# Designing a minibinder against FabZ

The target was 3-hydroxyacyl-[acyl-carrier-protein] dehydratase FabZ from unclassified Planctomycetota.

Target sequence: MTQSTRLEAPADRAAIEAAIPHREPFLLVDEVLEAQDERIVTRWTVPADADWFRGHYPGQPVTPGVLLCEHALQSGALLVSRALAGFDAGDGVPVVTKLEGARFRRMVLPGETVETEVKLVERLGPAWILRGVVRCGGKKAVDLSFVLSAAGAMGRVDR

Starting binder sequence: GEEDELLELLKDMKEFAKKVKKKLSKKKIKELAKGYKKNKEKEMEKVIKIILKVFEKSKDPKAQKFYKFLKKHRIKGFIDAFVDELLDLVEDDD

All structures and binding outcomes here are computational predictions, and none was measured.

## Helix 3 and the contact with target V121

The first variant, I50A, shortened a helix 3 residue that had no consistent contact with the target. It scored about level with the starting design, which remained the current lead. A50 made no contact either.

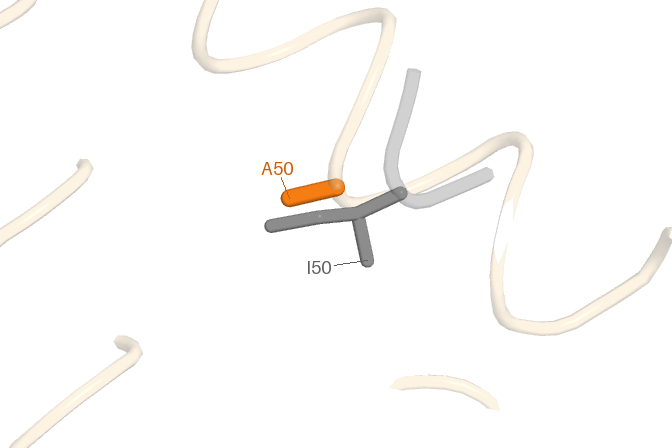
I50A, with no target residue near enough to draw; close-ups show the old side chain in gray, the new one in orange and target residues in blue. The close-ups each come from a single predicted structure, whose polar contacts are dashed; the text follows the consensus of the predictions, so the two can differ.

L10F enlarged a helix 1 leucine that rested against target V121. Predicted affinity was lower, and the binder could not be placed with confidence. The rigid ring may have been too bulky for the space the leucine filled.

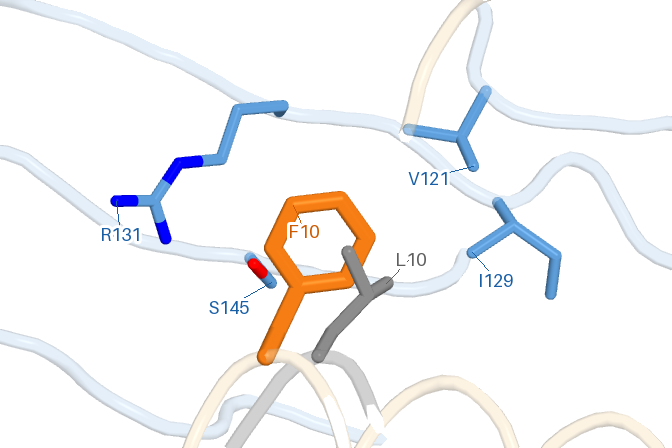
L10F with target V121, I129, R131 and S145.

L10F/G77R paired that substitution with an arginine in helix 5, replacing a glycine that grazed target L120 and V121. This variant scored far below the current lead, again without a reliable binding position. Since it fell further than L10F alone, the arginine probably added a penalty, perhaps by crowding the target surface.

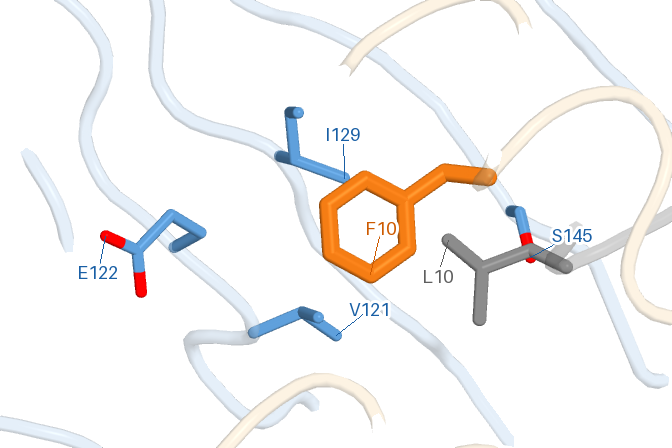
L10F from L10F/G77R, with target V121, E122, I129 and S145.

L10E put an acid in place of the leucine touching target V121. The calculation strongly disfavored it and left the binder's placement uncertain. A carboxylate pressed against a valine would lose water without gaining a partner, a plausible reason for the drop.

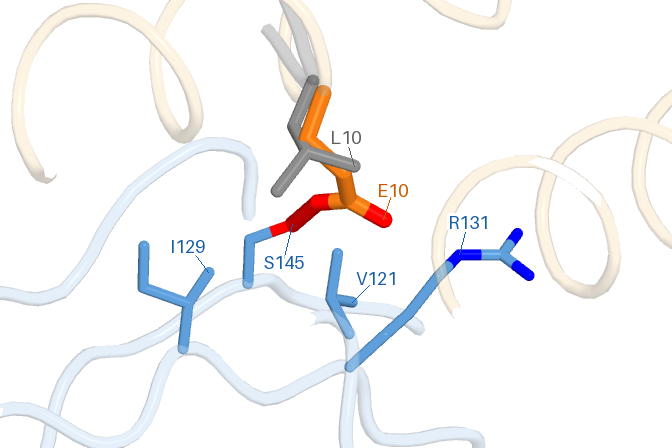
L10E with target V121, I129, R131 and S145.

## The start of helix 1 and the face of helix 5

L6Y/E85F changed a leucine lying against target V121, E122 and I129, and a glutamate forming salt bridges with target R103 and R131. The pair underperformed in silico. Y6 touched target E122, L124 and I129 but no longer V121. F85 leaned on target R131, which now paired with binder D84. Losing either the valine contact or the glutamate's salt bridges could have been responsible.

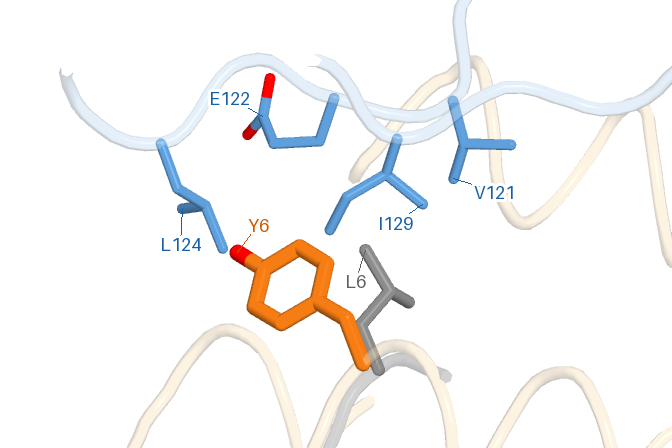
L6Y with target V121, E122, L124 and I129.

E2K/Y36F reversed the charge of a residue touching target L124 and removed a hydroxyl from a helix 2 residue with no regular target contact. Predicted affinity was much higher, and this variant became the current lead.

K2 still touched target L124, and F36 still had no target partner. Along helix 1, binder L7 gained contact with target E100, L10 with target S145 and K14 with target R103, while binder L6 left target E122. Lysine might suit the neighborhood of the acidic E122 better than glutamate, though no salt bridge appeared, or F36 might have adjusted the binder's fold. Neither substitution was tried alone.

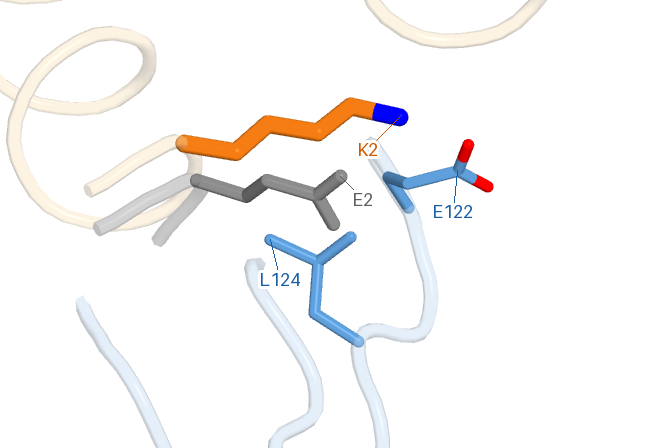
E2K with target E122 and L124.

L7I/D84Q altered a leucine nestled against target K98, E100 and V147, along with an aspartate that paired with target K119 but sat near the like-charged target E117. It scored below the current lead. I7 kept target E100 and V147 but traded K98 for I129, and Q84 had no lasting contact. The different branching of isoleucine, the missing salt bridge or both may have outweighed any relief from repulsion.

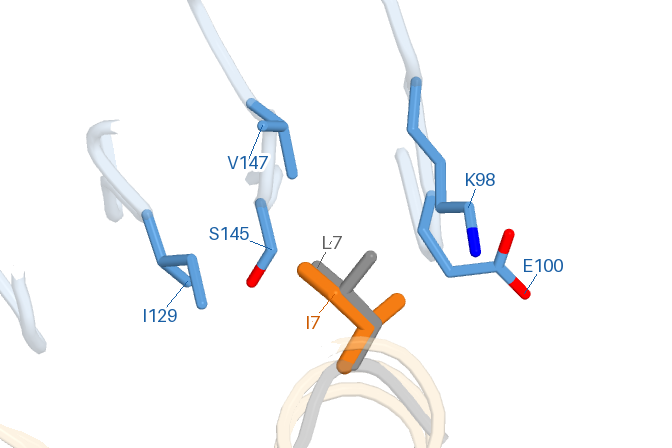
L7I with target K98, E100, I129, S145 and V147.

A81V enlarged a helix 5 alanine that only brushed target R131. It outperformed the current lead in silico and took its place. V81 sat firmly against that arginine, while binder F78 gained contact with target V121 and binder D80 with target K119. Arginine has a hydrocarbon stem beneath its charged tip, and the valine probably filled a gap beside it and helped seat the helix.

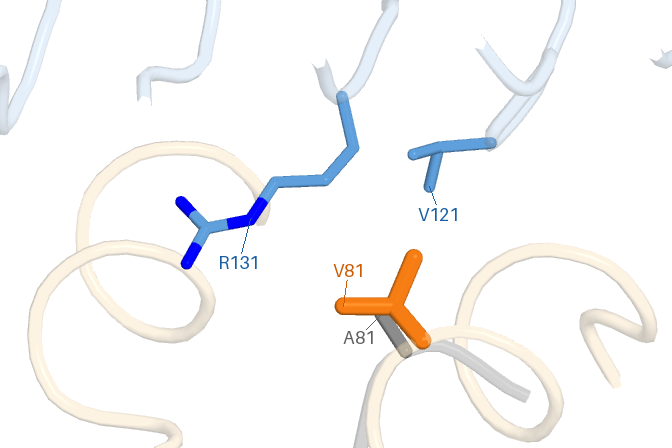
A81V with target V121 and R131.

## Around target V121 and the binder's tail

L10N swapped the leucine against target V121 for a smaller, polar residue. Predicted affinity was far lower. N10 only skimmed target V121, I129 and S145, and binder E3 and L7 lost their contacts with target V147 and E100, respectively. Together with phenylalanine and glutamate, this suggested that the site needed both leucine's shape and its nonpolar character.

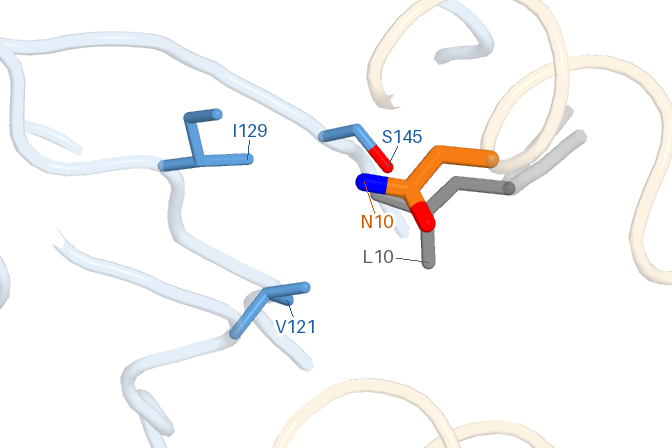
L10N with target V121, I129 and S145.

F78W/D94S enlarged the ring touching target V121 and neutralized the side chain of the terminal residue, which had no stable contact. The calculation disfavored the combination. W78 kept the valine contact and added a hydrogen bond to target E122, while S94 remained unengaged. Binder E85 lost its salt bridge to target K140, and binder D88 switched from target R135 to R105. That rearrangement may have cost more than the hydrogen bond supplied, though either substitution could have caused it.

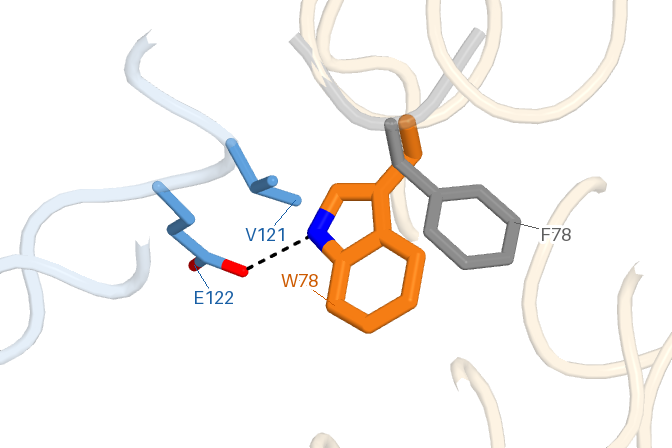
F78W with target V121 and E122.

G35A/D93A introduced alanines in helix 2 and the tail, at positions lacking persistent target contacts. Predicted affinity was essentially unchanged, so the current lead stayed. A35 remained out of contact and A93 just reached target R135. Binder E3 gained packing against target K98, while binder F78 lost it against target V121, with no evident net effect.

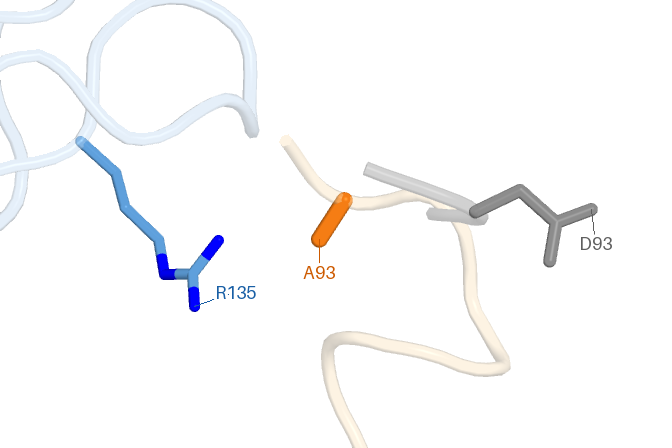
D93A with target R135, the old binder overlaid on the new pose.

F78L replaced the ring against target V121 with a smaller hydrophobic side chain. It scored on a par with the current lead and was not kept. L78 touched the valine only lightly, suggesting that close packing from this position contributed little.

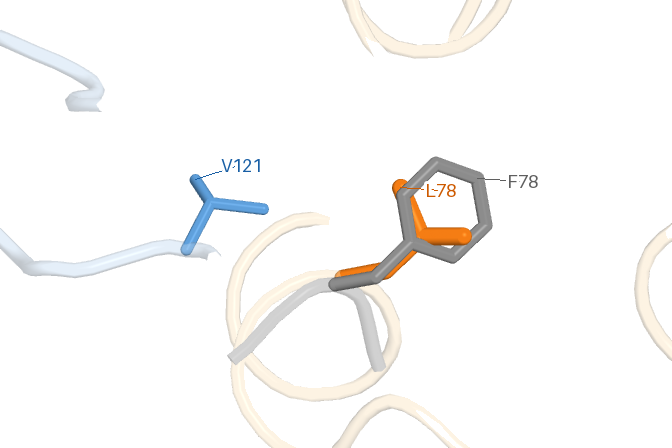
F78L with target V121.

E15D shortened a helix 1 acid that had no regular target partner. The calculation showed no clear preference, and the current lead was retained. D15 also made no contact. Binder F78 again slipped off target V121 without apparent cost.

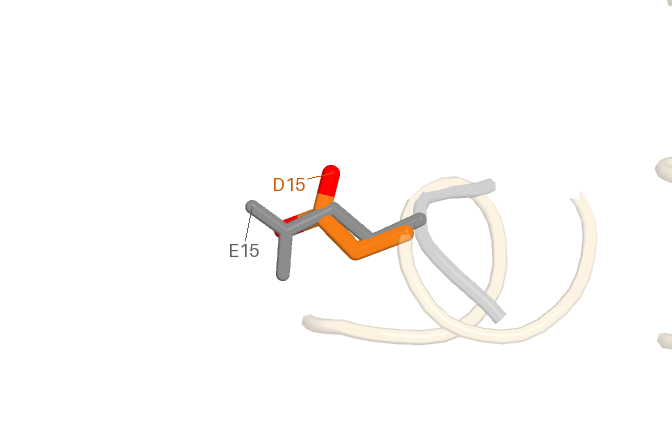
E15D, with no target residue near enough to draw.

## Charged side chains in the loop and helices

I75K placed a positive charge in the loop before helix 5, where isoleucine lay against target E122. The variant underperformed in silico. K75 kept that contact and formed a salt bridge with the glutamate, but binder E85 and D88 lost their bridges to target K140 and R135, respectively. The new pairing may have shifted helix 5 away from its other partners.

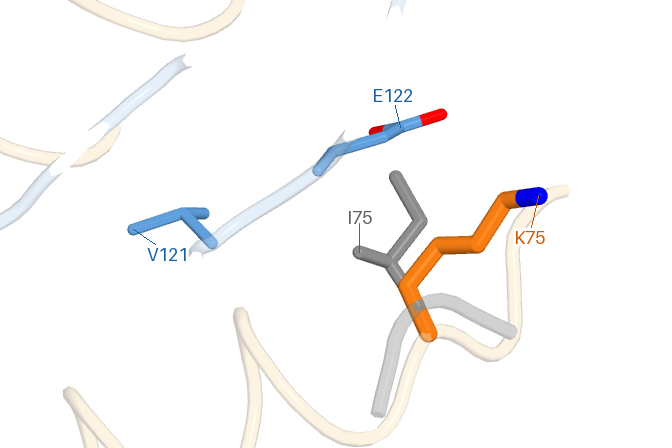
I75K with target V121 and E122.

D4E/D84E lengthened the binder acids paired with target K98 and K119. Predicted affinity was lower. Both salt bridges survived, position 84 no longer sat close to target E117, and binder K2 gained a bridge to target E122. However, binder E3 lost contact with target V147, and binder F78 with target V121. These mixed changes did not clearly explain the decline or tie it to either substitution.

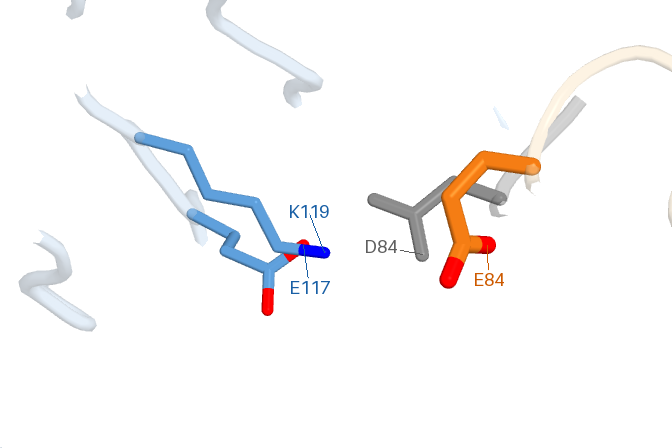
D84E with target E117 and K119.

D12N removed a charge from a helix 1 position with no sustained target contact. It scored much like the current lead, which stayed in place. N12 likewise found no target partner.

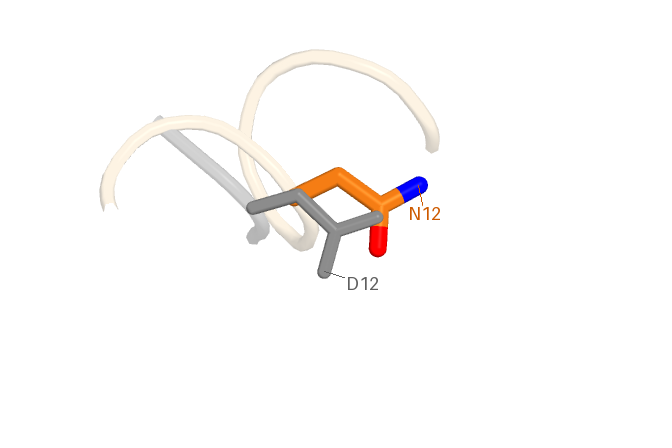
D12N, with no target residue near enough to draw.

L7K introduced a lysine where leucine met target K98, E100 and V147. It was disfavored by the calculation. K7 still touched target K98 and V147, but brought like charges together, and binder E3 and D4 both lost their salt bridges to K98. Repulsion probably disrupted that cluster. New contacts from binder K2, E3 and M13 to target E122, L124 and R131, respectively, apparently did not compensate.

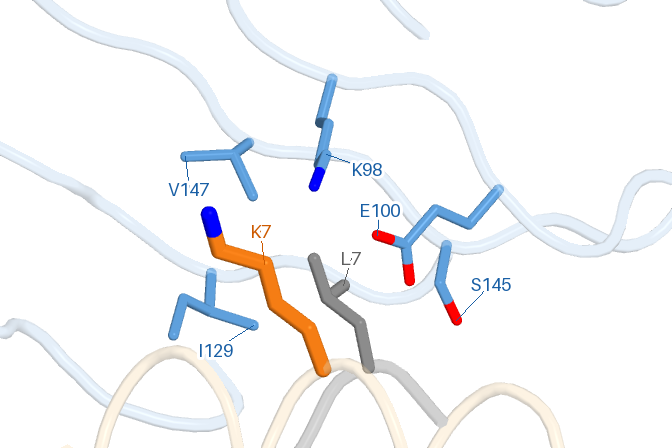
L7K with target K98, E100, I129, S145 and V147.

## What FabZ wants from a binder

The best design overall carried E2K/Y36F/A81V. It scored far above the starting binder and had a confidently predicted interface.

Final binder sequence: GKEDELLELLKDMKEFAKKVKKKLSKKKIKELAKGFKKNKEKEMEKVIKIILKVFEKSKDPKAQKFYKFLKKHRIKGFIDVFVDELLDLVEDDD

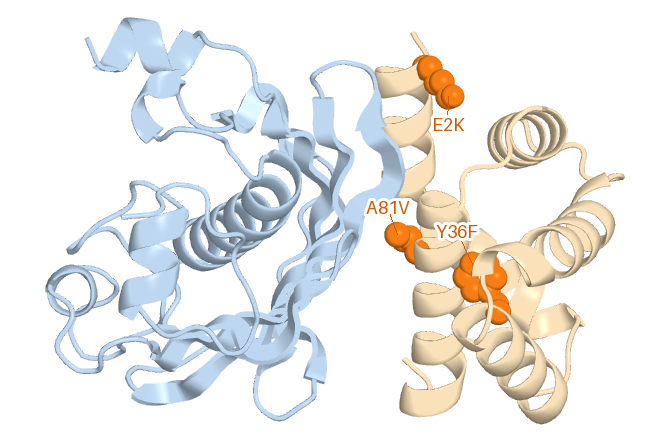
The final complex, with the target in pale blue, the binder in pale orange and side chains that differ from the start as orange spheres.

The predictions favor nonpolar side chains on helix 1, laid across the target's strands at V121, I129 and V147. Binder L10 had the clearest support, since aromatic, acidic and polar replacements all lowered predicted affinity. Leucine also looked preferable at binder positions 6 and 7, although tyrosine at 6 and isoleucine at 7 were tried only alongside other substitutions.

Around that patch, the models favor keeping acids opposite the target's basic residues: binder E3 and D4 at target K98, D80 and D84 at target K119, E85 at target R131 and K140, and D88 at target R135 and K140. They also favor valine over alanine at binder position 81, against target R131, and K2 with F36 as a pair. Binder positions 12, 15, 35, 50, 78 and 93 tolerated the substitutions in the variants that scored level.

The calculations argue against a positive charge at binder position 7 and, less directly, arginine at position 77. They also caution against judging a substitution by one new bond: variants that reached target E122 from binder position 75 or 78 lost salt bridges farther along helix 5 and had lower predicted affinity.